# A nanobody against a PUA-like RNA-binding domain

The starting design was a nanobody that set all three of its CDR loops against the rRNA small subunit methyltransferase F RNA-binding PUA-like domain-containing protein of a Nanoarchaeota archaeon. All structures and binding effects described here were predicted by computation, and none was measured in a laboratory.

Target sequence: MQKIKILNSKEIKKILKELEYFGFKDKLNYAFLKNNDDKIFLLSKKFGEIDTARLRINNLGLYFGKQEKSGIRLTIEGTQLIKPSKNVIELDDKQIRQWILGKDLEIKSEAKGFLVIKNKNDFFGCGAYKDGKLLNYIPKNRRLTSKNID

Starting nanobody: QVQLVESGGGLVQAGGSLRLSCAASGRTLSILAMAWFRQAPGKEREFVAAVFFDVVTKYADSVKGRFTISRDNAKNTVFLQMNSLKPEDTAVYYCAAGTYFSDLSDIEDYDYWGQGTQVTVSS

In silico complex, binder last:
Amino acid sequence: MQKIKILNSKEIKKILKELEYFGFKDKLNYAFLKNNDDKIFLLSKKFGEIDTARLRINNLGLYFGKQEKSGIRLTIEGTQLIKPSKNVIELDDKQIRQWILGKDLEIKSEAKGFLVIKNKNDFFGCGAYKDGKLLNYIPKNRRLTSKNID
Amino acid sequence: QVQLVESGGGLVQAGGSLRLSCAASGRTLSILAMAWFRQAPGKEREFVAAVFFDVVTKYADSVKGRFTISRDNAKNTVFLQMNSLKPEDTAVYYCAAGTYFSDLSDIEDYDYWGQGTQVTVSS
Repeated sequence: MQKIKILNSKEIKKILKELEYFGFKDKLNYAFLKNNDDKIFLLSKKFGEIDTARLRINNLGLYFGKQEKSGIRLTIEGTQLIKPSKNVIELDDKQIRQWILGKDLEIKSEAKGFLVIKNKNDFFGCGAYKDGKLLNYIPKNRRLTSKNID
Repeated sequence: QVQLVESGGGLVQAGGSLRLSCAASGRTLSILAMAWFRQAPGKEREFVAAVFFDVVTKYADSVKGRFTISRDNAKNTVFLQMNSLKPEDTAVYYCAAGTYFSDLSDIEDYDYWGQGTQVTVSS
């Protein structure tokens, strides 16, 4: 059974401060929940029937990211929500196709932590940058296979 | 929860064109792909076209070169431009969306479906 904490304003401010690494300086008008694996979930503060009536025991709202020693590892949804402006790499069409297949990429960056992936107007989560390589953290069930690409 | 609403269906003469639209609402940030499937009377629902974000498209062989799928992620809308329509394109066209994938053409990878819009192509 997952242990879930509803975060107070002090804890939320700490997370918002960590999000400044990604250039995000706005408010997130959501309730913040965190589980015992440091995964952060965002729940709409409008407790209307659409948002709350769709919750299940294991569905805690939008899975936003995971707090880790090196910062917050944003999910695809997290990057789409906050639209990072710092520590972002814009991949061209060939590179993004490799990324969505789950490949690590060889790139140069000055990032000292997570690096957010962008192509055109879309954000594709983030990876860890280490030793000239961007490690791909896209979950296997959110990747395409080569048979989907012509 | 995601709701999908199709529009743009209708009656058209063979050789003509139609543009279908599908708007997604609700928890749309989790949608990775949107697709069109179709079902003719007495037949199984079949894959037509899909788009992953706006990066990768996939088409059924029967529509390649005639149909174009596109997606406006900012408006959570997918389109199907159908050109050079044939009577065998007559079907109910369904919009679909999914959050987890291995195959863009696999009907079981799509969790959310619209009500469908009828396309009828007369000879």

Numbering runs sequentially along each chain, without an antibody scheme. In CDR1, the binder's L29 lay against the target's L62 and L81, while S30 hydrogen-bonded to the target's E77. CDR2 placed F52, F53, V55 and V56 over a largely hydrophobic patch formed by the target's I96, I100, F124, L144 and I149. CDR3 followed the target's loop from N141 to N148, making several backbone hydrogen bonds. Replacements are always in the binder, and each trial was built on the running best.

## The hydrophobic patch and the adjoining loop

Trial 1 tested F52L+Y100L, and its predicted effect was to weaken binding greatly. The binder's F52 had rested on the target's I100 and L144, and Y100 on the target's N141 and R142. The variant could not be placed reliably, so its contacts were unknown. Leucine keeps the hydrophobic character but lacks a broad, flat ring, and either loss could have mattered.

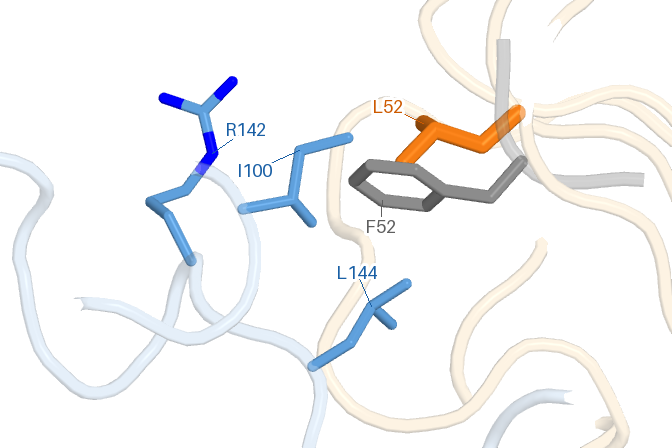
F52L near the target's I100, R142 and L144, with the old side chain gray, the new one orange and target residues blue. The close-ups each come from a single predicted structure, whose polar contacts are dashed; only those that persist from model to model count as bonds in the text.

With V55L+L104V in trial 2, predicted binding went down. The binder's V55 had fitted against the target's I96 and F124, and L104 against L144 and N148. No dependable pose emerged. Lengthening one side chain and shortening the other may have spoiled the fit, even though both stayed hydrophobic.

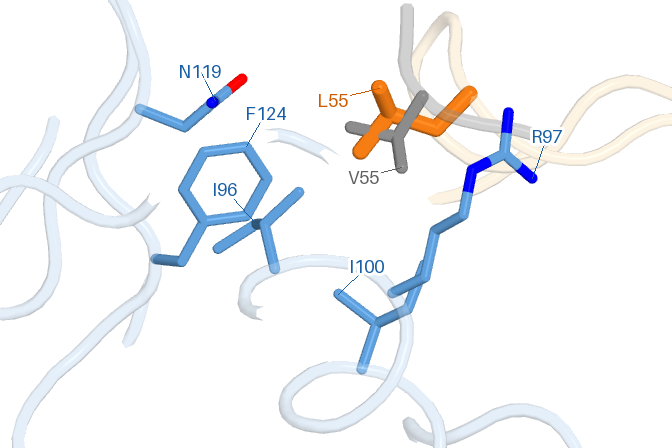
V55L beside the target's I96, R97, I100 and F124.

After F52Y+F53L in trial 3, the modelled interface was plausibly far less stable. The binder's F53 had covered the target's D122 and F124, both on strands. Leucine removed that ring while tyrosine added a hydroxyl next door, but with no trustworthy pose their effects could not be separated.

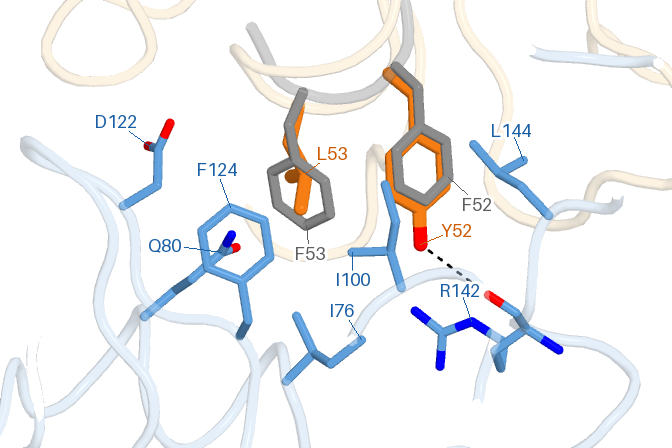
F52Y+F53L among the target's I100, D122, F124 and L144.

Trial 4 set F53L+Y100L against the running best, and the variant was predicted to bind much more weakly. The rings that had met the target's F124 and R142 were both gone, and the pose was again uncertain. Both replacements had already appeared in a losing pair, so neither could yet be singled out.

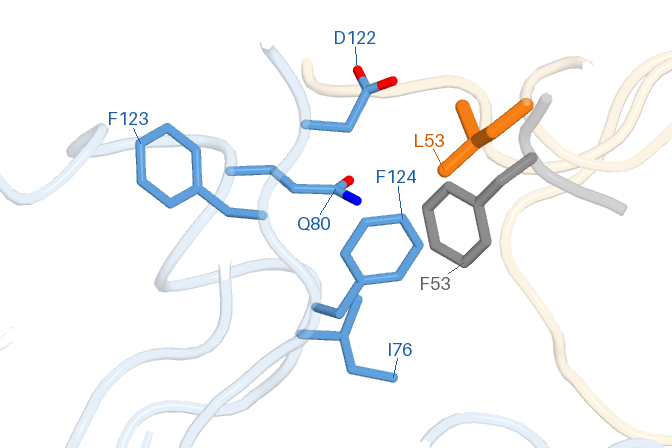
F53L near the target's Q80, D122 and F124.

For Y100L+D109Q in trial 5, predicted affinity improved. The binder's L100 still leaned on the target's R142 but no longer reached N141, and position 109 had no steady contact before or after. These contacts did not explain the gain. Still, the ring at 100 was evidently dispensable here, which shifted suspicion for trials 1 and 4 toward F52L and F53L. Both replacements were carried forward in the new running best.

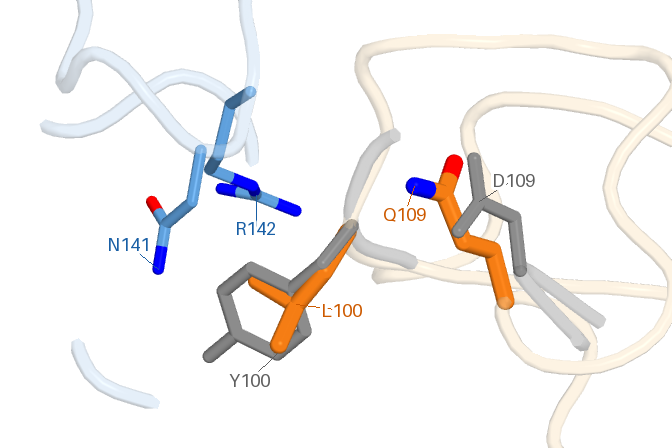
Y100L+D109Q, shown with the target's N141 and R142.

## CDR3 along the target's loop

Trial 6 introduced F101N+D103W, which was predicted to weaken binding sharply. The binder's F101 had shared a backbone hydrogen bond with the target's N141, and D103 had formed a salt bridge with the target's K147. No reliable pose was found. Tryptophan is bulky and cannot pair charges with lysine, a possible cause, though asparagine may also have altered the loop.

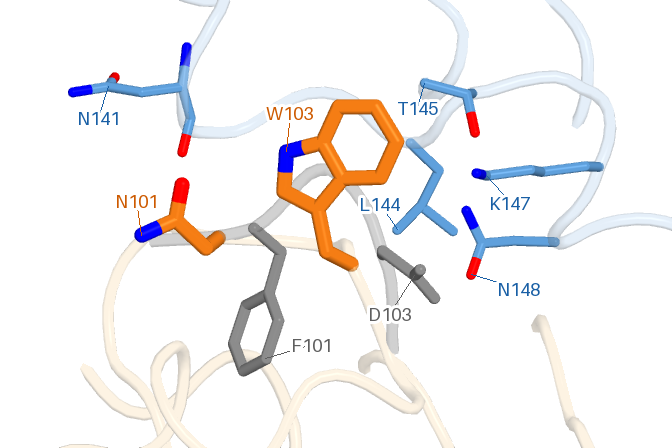
F101N+D103W laid onto the earlier design's pose, near the target's N141, T145, K147 and N148.

With F101L+D103Y in trial 7, computed binding fell. The nanobody took a different pose, with its L101 against the target's I76 and its Y103 only grazing I149. The backbone bond to N141 and the salt bridge to K147 were gone, suggesting that the old CDR3 contacts had helped set the binder's orientation.

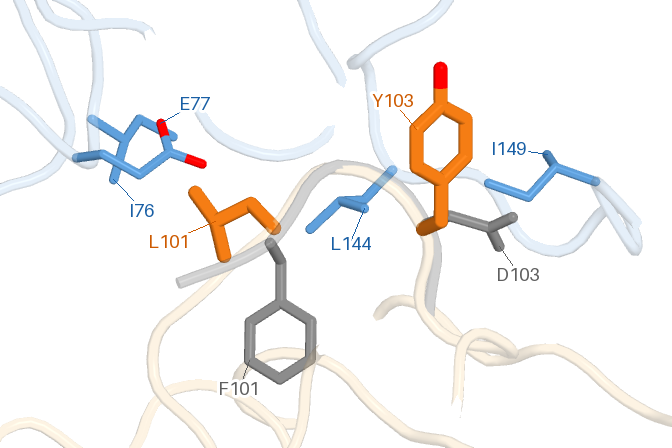
F101L+D103Y with the old binder laid onto the new pose, near the target's I76, E77, L144 and I149.

The predicted interface after L32A+S102T, in trial 8, was plausibly less stable. The binder's L32 had lain against the target's I76 and R142, whereas the short alanine merely brushed R142. At binder position 102, threonine touched the target's N141 and kept the backbone bond to N148, but lost serine's bonds to T145. Contacts also shuffled in CDR1 and CDR2. A gap at 32 or the added branch at 102 could have been responsible.

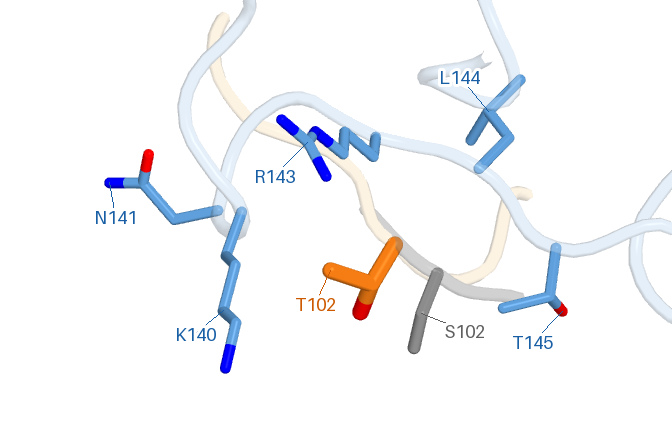
S102T beside the target's N141, R143, L144 and T145.

Compared with the running best, the F53M+D103I variant of trial 9 was expected to bind far more weakly. The binder's F53 had by now been touching the target's Q80 as well as D122 and F124. Methionine exchanged its ring for a flexible chain, while isoleucine removed the charge facing the target's K147. The variant had no convincing pose to show which mattered.

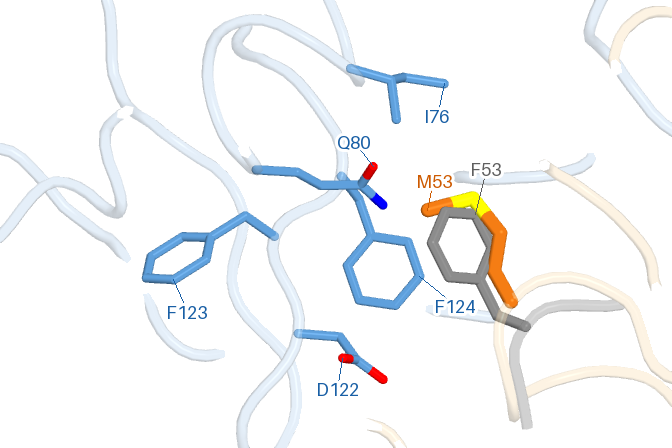
F53M near the target's Q80, D122 and F124.

For L32A+D103Y in trial 10, predicted affinity declined steeply, and the placement was unresolved. This pair shortened the side chain that had reached the target's I76 and R142 and removed the acid beside K147. Each replacement had now lost with different partners, which counted against both without isolating either.

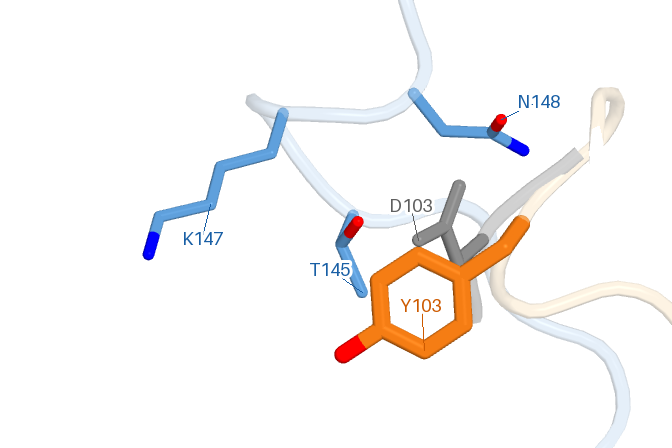
D103Y beside the target's T145, K147 and N148.

## CDR1, CDR2 and the target's strands

In trial 11, the predicted effect of L32I+D54P was a severe weakening of binding. The binder's D54 had sat close to the target's D122, so removing one of these like charges might have seemed helpful. Proline, however, restricts the backbone and may have distorted CDR2, while isoleucine changed the shape facing the target's I76 and R142. No dependable pose was available to check either idea.

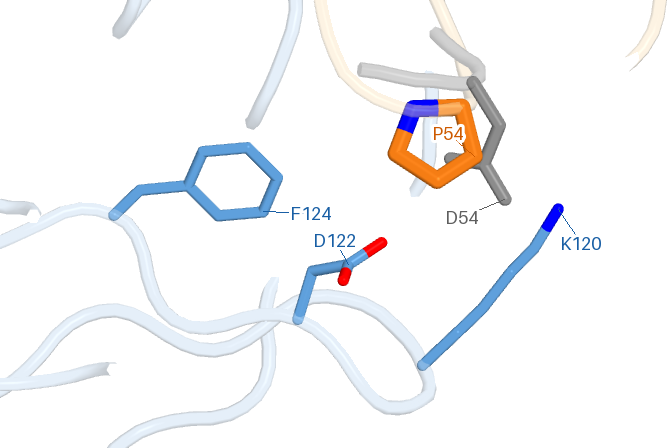
D54P near the target's K120, D122 and F124.

With R27I+D54P in trial 12, predicted binding dropped a long way, again without a settled pose. In the running best, the binder's R27 had only skimmed the target's S44 and G61. It had little contact to lose, so the proline shared with trial 11 was the likelier cause.

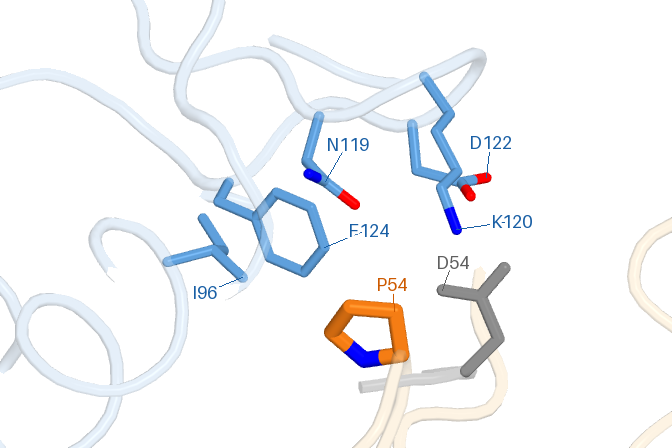
D54P with the target's N119, K120, D122 and F124.

After F52Y+F53M in trial 13, the modelled interface was plausibly about as stable as before. The binder's Y52 stayed against the target's I100 and L144, and its hydroxyl added a hydrogen bond to the backbone of R142. The binder's M53 kept contact with the target's F124 but gave up Q80 and D122. Gain and loss may have cancelled, and the running best was unchanged. That both replacements were tolerated here pointed toward F53L in trial 3 and D103I in trial 9.

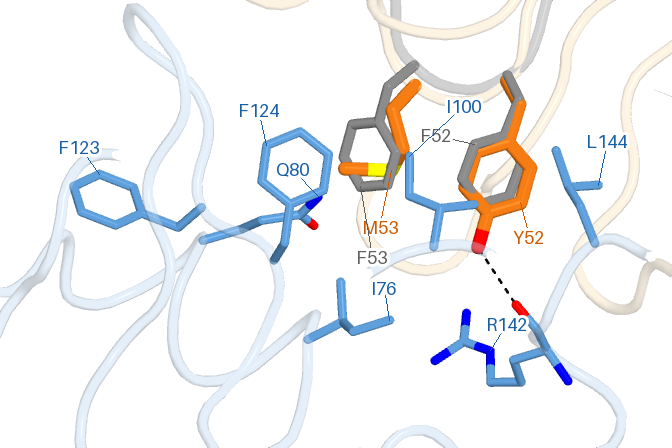
F52Y+F53M among the target's I100, F124, R142 and L144.

Against the running best, F52L+D103Y in trial 14 was predicted to bind much more weakly. The binder's L52 still reached the target's I100 and L144, but Y103 lay against T145 with no salt bridge to K147. CDR3 also lost its backbone bond to the target's N141 and its contact from L100 to R142, and V55 left the target's F124. New contacts, including those from the binder's K58 to the target's K147 and D150, apparently did not compensate.

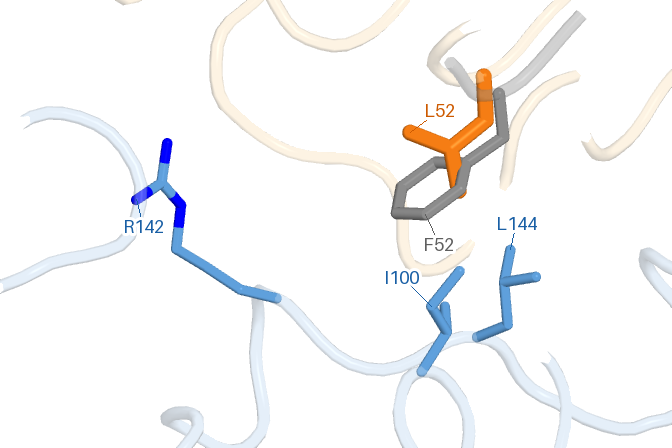
F52L against the target's I100 and L144, with R142 nearby.

For V55L+F101L in trial 15, computed affinity declined greatly. The binder's L55 preserved valine's contacts with the target's I96, R97 and F124, and L101 kept the backbone bond to N141. However, the pose shifted and the binder's F53 left the target's D122. The contacts did little to explain so large a loss, although the longer side chain at 55, also present in trial 2, may have displaced the loop.

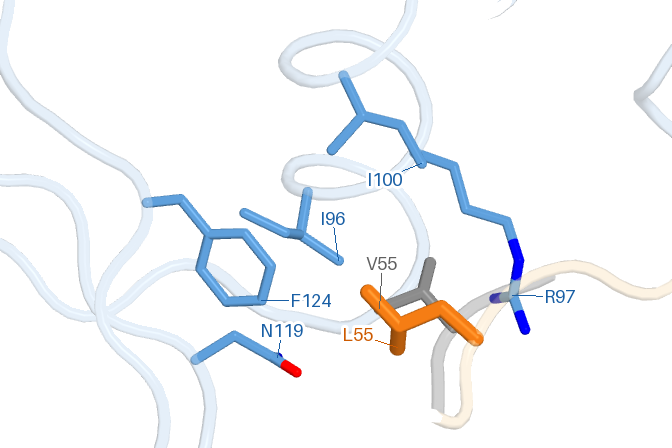
V55L among the target's I96, R97, I100 and F124.

Trial 16 combined F52Y+D54Y, and the predicted effect was weaker binding. The binder's Y52 again bonded to the backbone of the target's R142. Y54 removed the like-charge pairing, hydrogen-bonded to the target's N119 and lay across K120, D122 and F124, while binder residues 57 to 59 gained contacts with N148 and D150. Meanwhile the binder's F53 left the target's D122, S102 lost a bond to T145, and D103 lost its salt bridge. The large ring at 54 may have won local contacts at the expense of the overall fit.

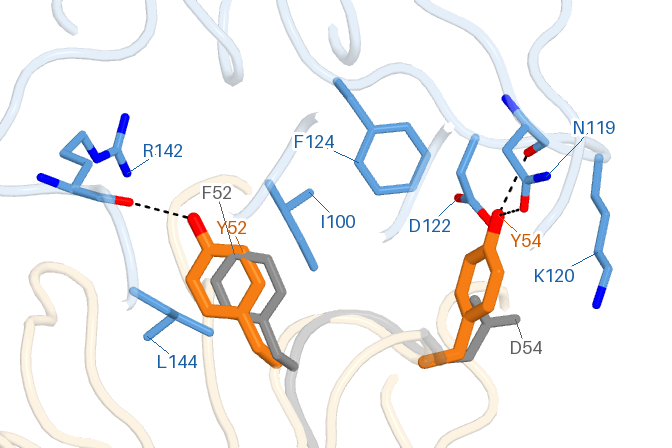
F52Y+D54Y with the target's N119, K120, D122, F124 and R142.

## Around the target's N141 and I149

With L100E+F101S in trial 17, predicted binding went up. Where the binder's L100 had leaned on the target's R142, E100 touched and hydrogen-bonded to N141. The binder's S101 retained the backbone bond to N141 and added a hydrogen bond to the backbone of R142. Polar groups plausibly suited this polar stretch of the target, though the credit belonged to the pair, which entered the running best.

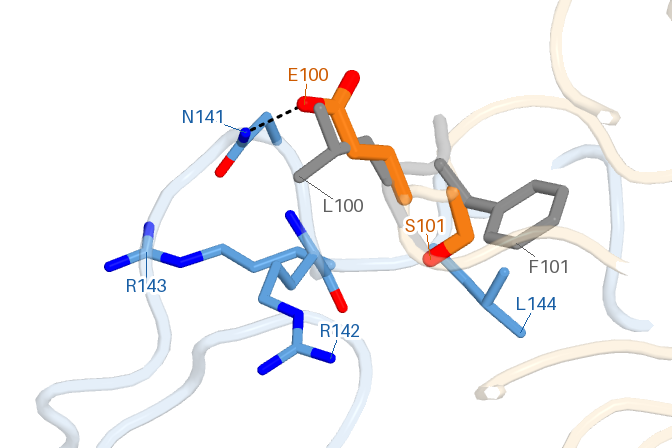
L100E+F101S along the target's N141, R142, R143 and L144.

After V56A+S101I in trial 18, the predicted interface was plausibly more stable. The binder's A56 kept contact with the target's I149 but no longer reached L144. I101 kept the backbone bond to the target's N141 and gave up serine's bond to R142, so that bond was not essential. Elsewhere, the binder's D54 gained a salt bridge with the target's K120, T57 a backbone bond with D150, and K58 a contact with N148, while S102 let go of T145 and D103 drew away from K147. The smaller residue at 56 may have let CDR2 settle closer, but no trial isolated it. Both replacements were kept.

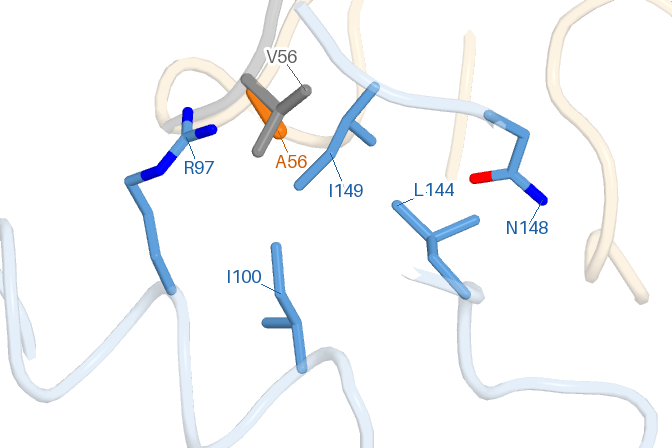
V56A near the target's L144, N148 and I149.

## The whole interface

The best design overall came from trial 18 and differed from the start by V56A+Y100E+F101I+D109Q. It was predicted to bind far better than the starting nanobody, with a confidently modelled interface.

Final nanobody: QVQLVESGGGLVQAGGSLRLSCAASGRTLSILAMAWFRQAPGKEREFVAAVFFDVATKYADSVKGRFTISRDNAKNTVFLQMNSLKPEDTAVYYCAAGTEISDLSDIEQYDYWGQGTQVTVSS

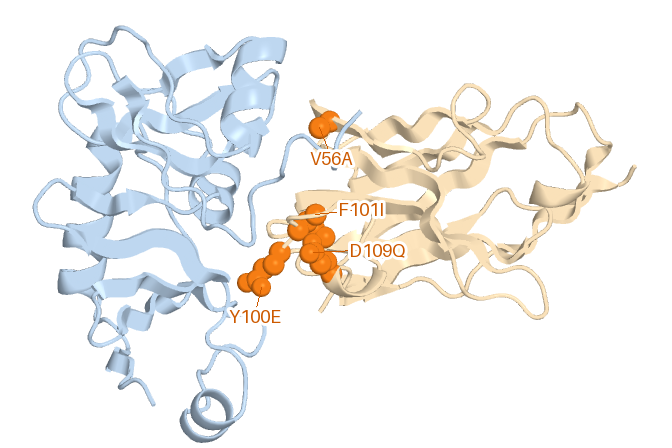
The final complex, with the target pale blue, the binder pale orange and side chains that differ from the start as orange spheres.

The predictions favored a hydrophobic center with polar contacts around it, although paired replacements make every rule about a single position an inference. They favored an aromatic ring at binder position 52 over the target's I100 and L144, phenylalanine at 53 against F124, and compact side chains at 55 and 56, valine and alanine in the best design. Tyrosine at 52 with methionine at 53 was tolerated. In CDR1, the best design kept leucines at 29 and 32 against the target's L81 and I76, and S30 bonded to E77.

Along the target's loop, the predictions favored glutamate at binder position 100, able to hydrogen-bond to N141, and a backbone at 101 that could do the same. Phenylalanine, serine and isoleucine all served at 101. Aspartate remained the choice at 54, where it paired with the target's K120 despite nearby D122, and at 103, even though the K147 salt bridge was absent at the end.

The replacements to avoid, on these predictions, were leucine at binder positions 52, 53, 55 or 101, alanine at 32, proline or tyrosine at 54, and bulky or hydrophobic residues at 103.